A binder for this site on a bacterial TPM domain-containing protein faces a mixed chemical problem. An exposed strand edge offers backbone hydrogen bonds, while the helices and loops beside it place hydrophobic patches among charged side chains that are costly to bury without a partner.

Target sequence: MANRSSVPRKFFSRDEQQRIVAAIHAAEQRTSGEIRFHVERDVPKGEPSGGDPYLRARELFGRMGMHATGERNGVLVYLAVRARRFAIVGDEELHRRVGDGFWQDVAALMAARFAADDFAGGIEAGIARIGEKLREHFPHRDDDANELSDDISFGDQPTD

Starting binder sequence: GEPRWEIKGGDGERARRHFERRLAELRARLAEAEGADREEVERKIRLAEEAMQILDLRLFVVVGEWEER

Modelled complex:
């Protein structure tokens, strides 16, 4: 991570954050699936996750209510920037349709970009690949003009 | 260095085993805890129990890492 802050809100520049939000928005326009991106400094060591990115990503998915969709097709992309850990969480219906190989392909794509210090590019590419599969398996007709975008979730945010 | 990742499974059994073990540990500590320490142990128990309530989620998780440059 050459010359990047480990503070989650500063790890991505404003332009990079806008690119990521735009990628989420673009991916969601033609699907009923939801994609969320969460970035934090480290994997929290306290309860309940105990420093385990697997447990943390599942916890966040549950807390965000991403399982409450009727189609069970939510995806959480998780990044711990100082810990240099990431995770991808897919709900059961999406996983059933895409299988293990898809998740391995997305992980490989993202990990290669992160190793090359192309973090925003890695996130964008992962989201785009997930969006392609969501559109393929869970197409959605947009009945409403919805201009609202999903914000990046930051681990150090004050609660509302 | 080389990026790495691994698949952690989809049925939540790993998470369930973790929290069952952790709750057993916390409940043993609760039996000996007093005052403010007891309240903190009770808080941790609630957090672990809340995490277990979502364990029936059939989620597929890939966990990865990369090396610092």
């Amino acid at each position: 991570m050459a010359n990047r802050s480990s503070v989650p809100r500063k790890f991505f520049s404003r332009d990079e954050q806008q690119r990521i939000v735009a990628a989420i928005h673009a991916a969601e326009q033609r699907t009923s699936g939801e994609i969320r991106f969460h970035v934090e400094r480290d994997v929290p060591k306290g309860e309940p996750s105990g420093g385990d990115p697997y447990l943390r990503a599942r916890e966040l998915f549950g807390r965000m209510g991403m399982h409450a969709t009727g189609e069970r097709n939510g995806v959480l992309v998780y990044l711990a920037v100082r810990a240099r850990r990431f995770a991808i969480v897919g709900d059961e219906e999406l996983h059933r349709r895409v299988g293990d190989g898809f998740w391995q392909d997305v992980a490989a794509l993202m990990a290669a970009r992160f190793a090359a210090d192309d973090f925003a590019g890695g996130i964008e590419a992962g989201i785009a690949r997930i969006g392609e599969k969501l559109r393929e398996h869970f197409p959605h007709r947009d009945d409403d003009a919805n201009e609202l975008s999903d914000d990046i979730s930051f681990g150090d945010q004050p609660t509302d | 260095g080389e990026p790495r990742w691994e698949i952690k499974g989809g049925d939540g059994e790993r998470a369930r085993r973790h929290f069952e073990r952790r709750l057993a540990e916390l409940r043993a500590r609760l039996a000996e805890a007093e005052g403010a320490d007891r309240e903190e142990v009770e808080r941790k128990i609630r957090l672990a129990e809340e995490a277990m309530q979502i364990l029936d989620l059939r989620l597929f998780v890939v966990v990865g890492e990369w090396e610092e440059r």

The 69-residue minibinder had two strands and two helices, with its second strand paired along that edge. All structures and outcomes were computed rather than measured, and changes in binding reflect how a prediction rated each interface. Each candidate was made from the template, meaning the best design so far.

## Candidate 1: Gly10Leu/Phe19Tyr

Gly10Leu/Phe19Tyr ranked better than the start and became the template. Leu10 reached target His95 from a loop where glycine had made no steady contact. In the first helix, Tyr19 kept phenylalanine's contacts with target Pro48 and Leu55. The added packing may have helped, though neither substitution was tested alone.

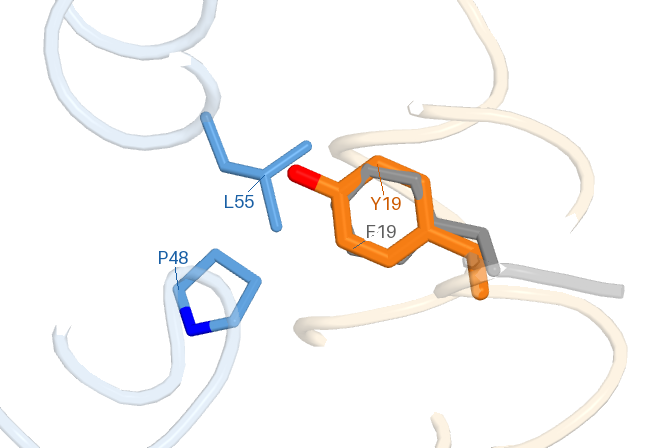
Phe19Tyr beside target Pro48 and Leu55, with the old side chain gray, the new one orange and target residues blue. Here and below, any dashes link polar atoms that lie close in one sampled model; some don't hold up in repeat predictions, and the text doesn't count them.

## Candidate 2: Arg58Tyr/Leu59Asp

Arg58Tyr/Leu59Asp was predicted to be harmful. In the binder's loop, Tyr58 gave up a salt bridge to target Glu92. On the second strand, Asp59 formed one with target Arg58 but lost leucine's packing against target Phe61 and Asp91. The new charge pair probably could not repay those losses.

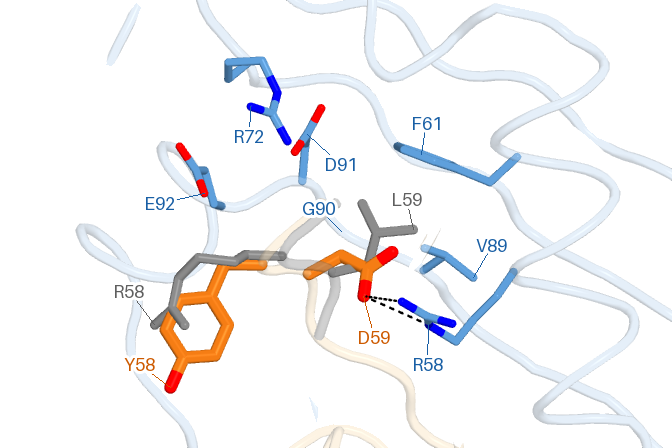
Arg58Tyr/Leu59Asp among target Arg58, Phe61, Val89 and Glu92.

## Candidate 3: Val61Trp/Arg69Tyr

With Val61Trp/Arg69Tyr, predicted affinity decreased. Trp61 touched target Tyr54 and Val89 as valine had, while the binder's last residue shifted from target Ala115 to Ala116. Binder Arg22 and Lys44 lost hold of target Glu47, although binder Arg43 gained it. The bulky indole may have displaced the binder's helices.

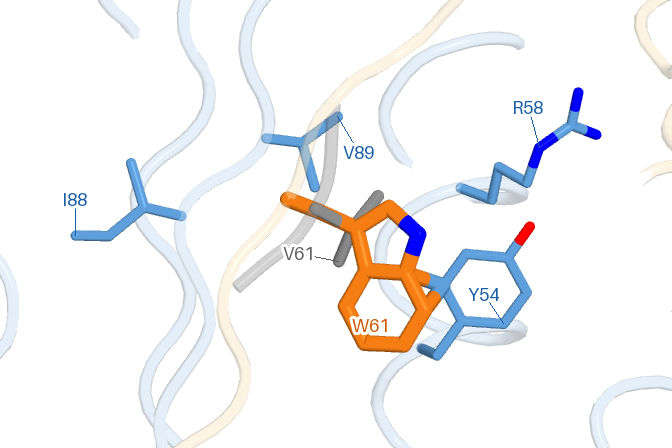
Val61Trp near target Tyr54, Arg58 and Val89.

## Candidate 4: Arg69Trp

Arg69Trp was predicted to be harmless but brought no gain, so the template stayed. The terminal arginine had rested on target Ala115, which tryptophan only grazed, leaving its large ring little to do.

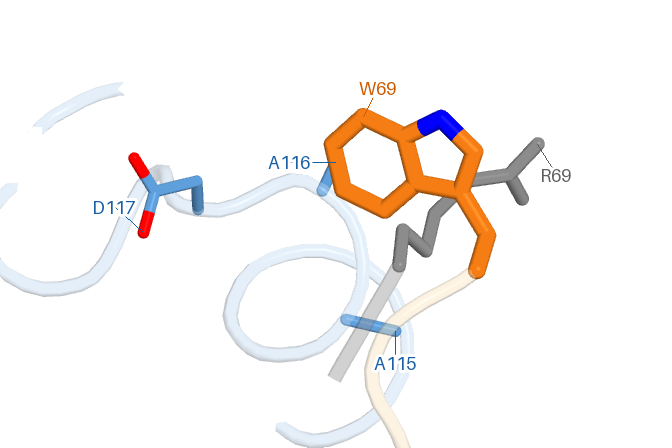
Arg69Trp beside target Ala115, Ala116 and Asp117.

## Candidate 5: Glu68Phe

Glu68Phe ranked level with the template and was not kept. In the binder's tail, glutamate had touched target Met1 and formed a salt bridge with target Arg84. Phenylalanine lay against that arginine instead, perhaps an even trade.

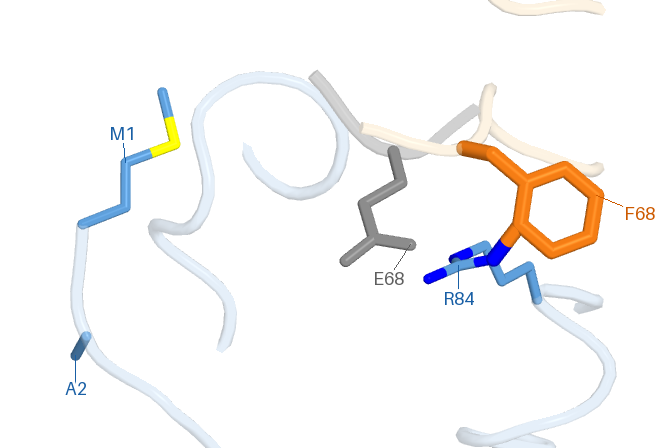
Glu68Phe near target Met1, Ala2 and Arg84.

## Candidate 6: Glu65Tyr

Glu65Tyr left predicted affinity about the same and was set aside. The second strand lost its salt bridge to target Arg85, and tyrosine made only glancing contacts, suggesting that this charge pair contributed little.

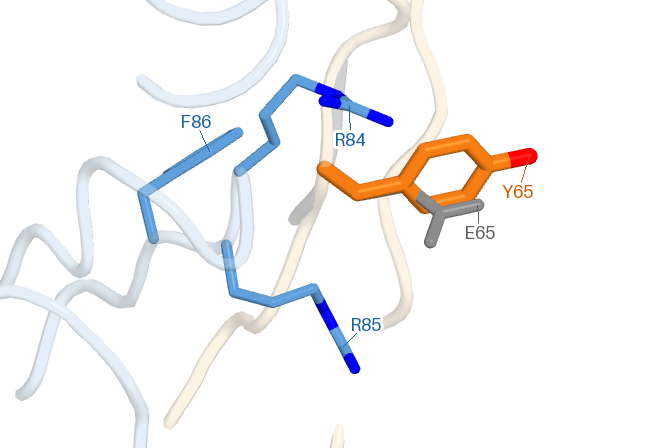
Glu65Tyr alongside target Arg84, Arg85 and Phe86.

## Candidate 7: Pro3Ile/Gly64Leu

Pro3Ile/Gly64Leu ranked worse. Ile3 added target Phe114 and Ala115 to proline's contact with Ala111, and Leu64 placed a side chain against target Phe86 and Ala111. However, backbone hydrogen bonds to target Arg58, Arg84 and Arg85 disappeared. Bulk where the strand had carried glycine may have disturbed its seating.

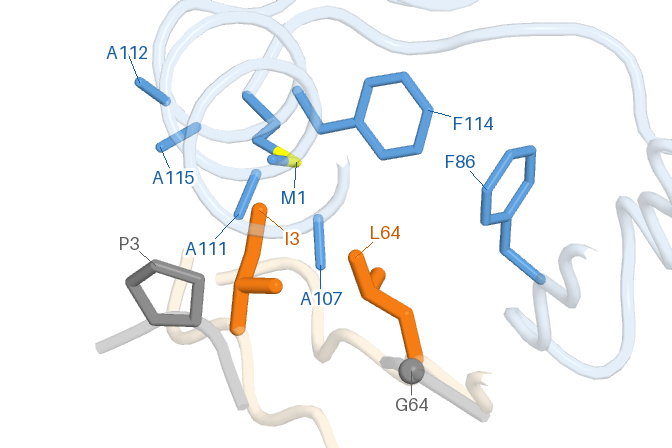
Pro3Ile/Gly64Leu among target Phe86, Ala111, Phe114 and Ala115.

## Candidate 8: Glu65Leu/Trp66Asp

Glu65Leu/Trp66Asp decreased predicted affinity. Just past the second strand, Trp66 had nestled among target Leu79, Phe86, Phe114 and Phe119. Aspartate abandoned them for a salt bridge to target Arg84, while Leu65 replaced one to target Arg85 with packing. Since position 65 had already tolerated losing its charge, the missing tryptophan was the likelier cause.

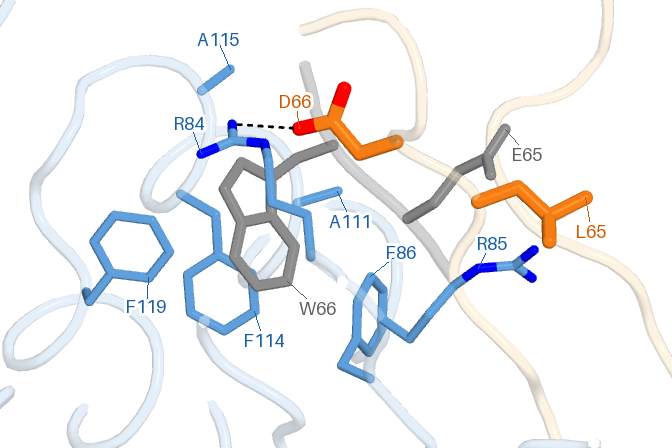
Glu65Leu/Trp66Asp with target Arg84, Arg85, Phe86, Phe114 and Phe119.

## Candidate 9: Phe60Leu/Glu67Pro

Phe60Leu/Glu67Pro was predicted to be helpful, and both were carried forward. Leu60 kept the backbone bond to target Gly90 and contacts with target His95 and Trp103, but no longer touched Asp100. Pro67 settled on target Ala115, which glutamate had only brushed. Proline may have stiffened the tail, although the two effects could not be separated.

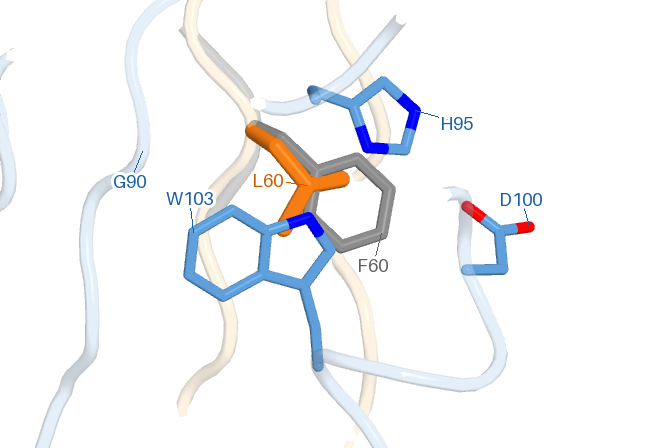
Phe60Leu beside target Gly90, His95, Asp100 and Trp103.

## Candidate 10: Lys8Tyr

Lys8Tyr increased predicted affinity greatly and joined the template. Both side chains lay against target Tyr54 from the first strand, but an uncharged one may suit that aromatic surface better. Nearby, binder Trp5 gained a hydrogen bond to target Gln104, and binder Ile7 moved from target Asp100 to Trp103.

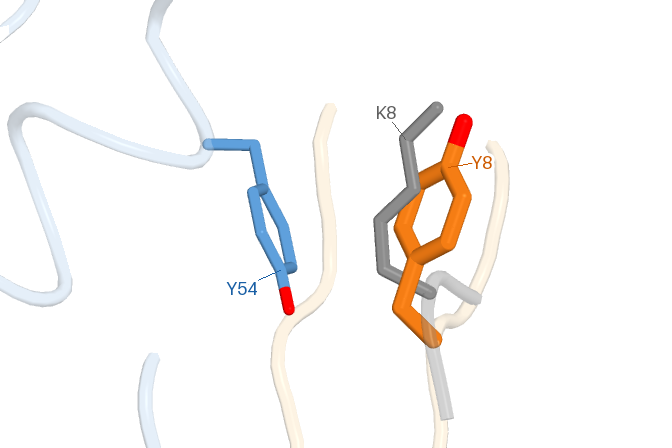
Lys8Tyr next to target Tyr54.

## Candidate 11: Leu26Lys/Arg69Lys

The Leu26Lys/Arg69Lys pair ranked worse. In the first helix, Lys26 turned a marginal contact with target Glu47 into a salt bridge, but binder Lys44 and Leu47 lost that same partner. Lys69 also slipped from target Asp117, where arginine had packed. Either loss could have outweighed the new bridge.

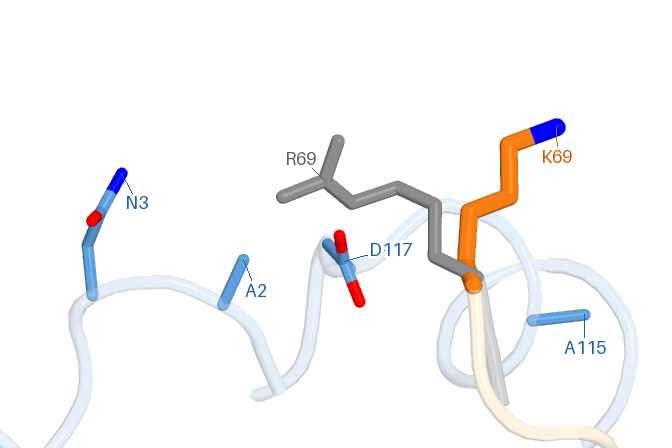
Arg69Lys near target Ala115 and Asp117.

## Candidate 12: Ile54Gln/Leu59Met

Ile54Gln/Leu59Met was predicted to be harmless, leaving the template unchanged. Position 54, in the second helix, moved from target Glu59 to Gly62. Met59 retained leucine's contacts with target Arg58, Phe61 and Val89, though not Asp91, so another flexible hydrophobic side chain apparently sufficed.

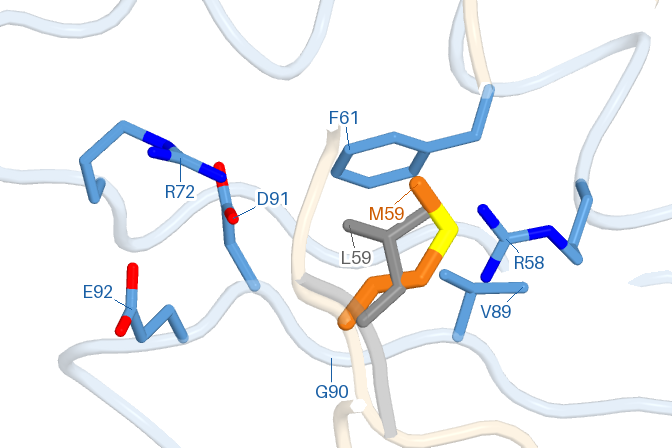
Leu59Met among target Arg58, Phe61, Val89 and Asp91.

## Candidate 13: Ala15Ile/Lys44Arg

Ala15Ile/Lys44Arg ranked far worse. In the first helix, Ile15 added target Leu55 to alanine's contact with Tyr54, while in the second, Arg44 lost lysine's contact with target Glu47. Crowding at position 15 was plausible, but these modest contact changes did not explain so large a drop.

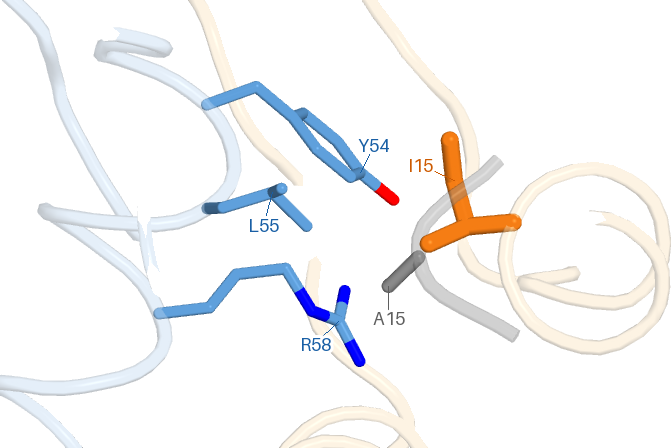
Ala15Ile facing target Tyr54, Leu55 and Arg58.

## Candidate 14: Arg14Met/Arg58Asn

Arg14Met/Arg58Asn was predicted to be harmful. Met14, in the first helix, still touched target Tyr54 but lost the salt bridge to target Asp52. Asn58 kept its backbone bond to target Glu92 but likewise lost the charge pairing. One or both positive charges probably mattered.

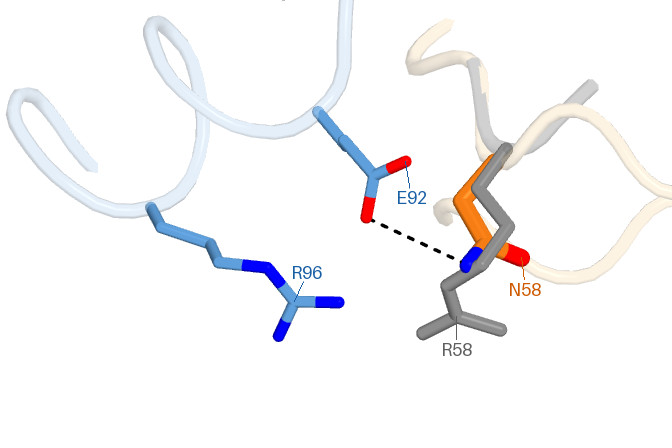
Arg58Asn beside target Glu92 and Arg96.

## Candidate 15: Ala48Val

Ala48Val ranked better and became the template. From the second helix, valine packed against target Glu47, which alanine had scarcely reached, and binder Tyr19 gained a hydrogen bond to target Glu59. The slightly larger side chain seemed to fill a gap.

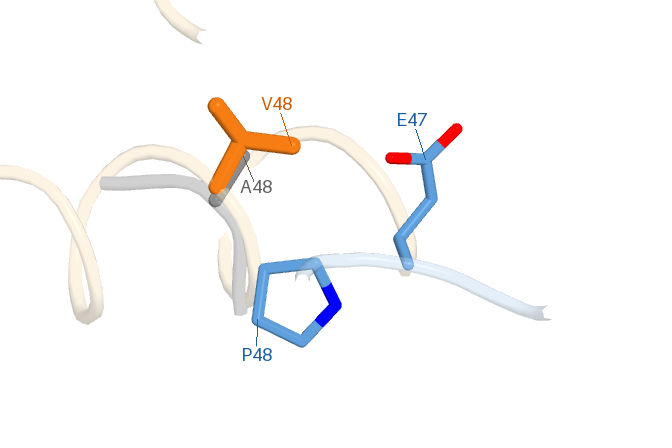
Ala48Val facing target Glu47 and Pro48.

## Candidate 16: Ile7Leu/Gly12Ser

After Ile7Leu/Gly12Ser, predicted affinity held steady, and neither was kept. Leu7 stayed on target Gln104 while exchanging Trp103 for Asp100. Loop residue Ser12, like glycine, only skimmed target Tyr54 and Arg58. Both positions appeared to accept conservative changes.

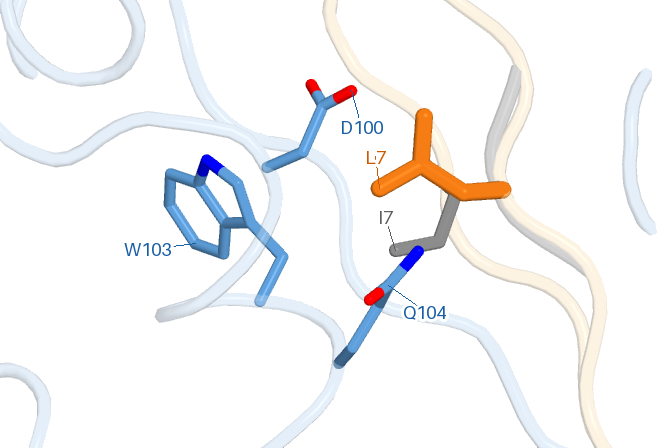
Ile7Leu near target Asp100, Trp103 and Gln104.

## Candidate 17: Tyr8Val/Glu65Asp

Tyr8Val/Glu65Asp ranked about the same, so the template stood. Val8 still touched target Tyr54, and Asp65 remained as loosely engaged as glutamate. This suggested that the earlier gain at position 8 owed more to replacing lysine than to adding a ring.

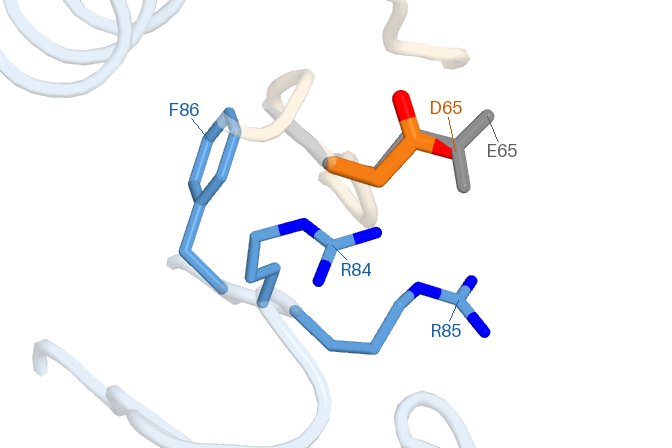
Glu65Asp alongside target Arg84, Arg85 and Phe86.

## Candidate 18: Ala51Leu/Arg58Ala

With Ala51Leu/Arg58Ala, predicted affinity decreased sharply. Ala58 lost the salt bridge to target Glu92. In the second helix, Leu51 reached beyond target Pro48 to Glu59, while binder Tyr19 lost its bond to that glutamate and binder Val48 left target Glu47. Crowding may have compounded the missing charge.

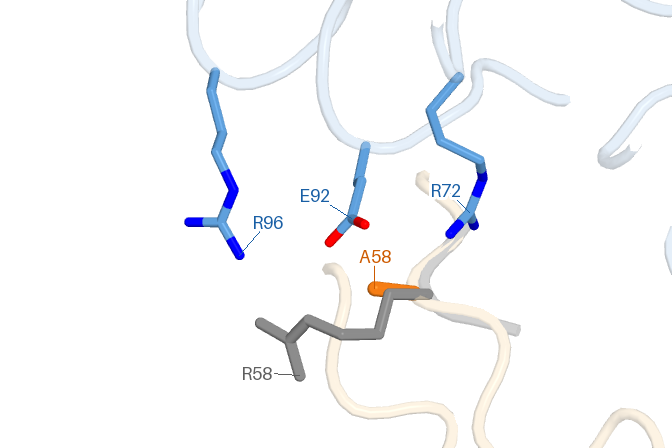
Arg58Ala near target Arg72, Glu92 and Arg96.

## Candidate 19: Leu60Ile

Leu60Ile was predicted to be harmless and was not adopted. Isoleucine preserved the backbone bond to target Gly90 and the packing against target His95 and Trp103, so the position of the side chain's branch seemed unimportant.

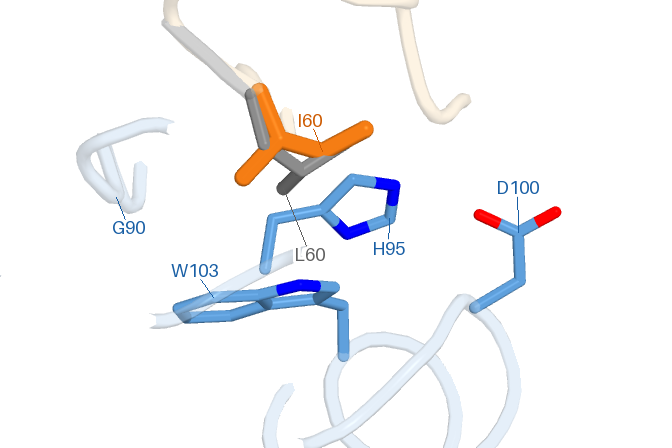
Leu60Ile beside target Gly90, His95 and Trp103.

## What the target wants

The best design combined Lys8Tyr/Gly10Leu/Phe19Tyr/Ala48Val/Phe60Leu/Glu67Pro. It ranked far better than the start, with a confidently predicted interface.

Its sequence: GEPRWEIYGLDGERARRHYERRLAELRARLAEAEGADREEVERKIRLVEEAMQILDLRLLVVVGEWPER

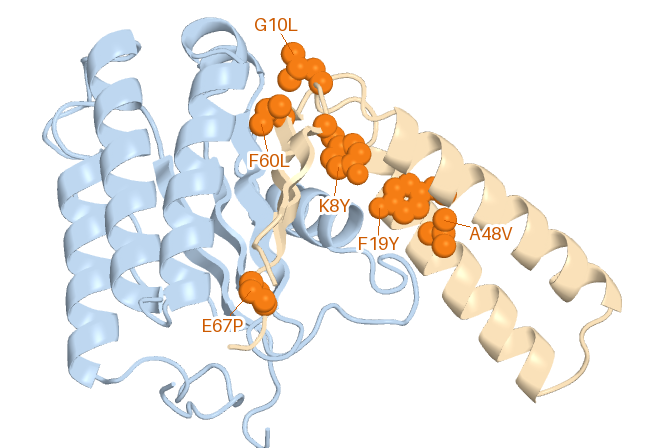
The final complex, with the target pale blue, the binder pale orange and side chains that differ from the start as orange spheres.

The predictions favored a binder strand paired with target Phe86, Ile88 and Gly90, followed by Trp66 in the target's hydrophobic cluster. Along that strand, they favored leucine or methionine at 59, leucine or isoleucine at 60, valine at 61 and glycine at 64. The clearest single gains were Tyr8 against target Tyr54, where valine also seemed adequate, and Val48 against target Glu47. Binder Arg14 and Arg58 appeared worth keeping opposite target Asp52 and Glu92, whereas binder positions 65 and 68 were permissive.

The predictions disfavored aspartate at binder positions 59 and 66, and extra bulk at 15, 51, 61 and 64. These warnings, like the case for the two arginines, rested on paired substitutions and remained inferences. Overall, the favored designs added modest packing while preserving the strand pairing and hydrophobic anchors already in place.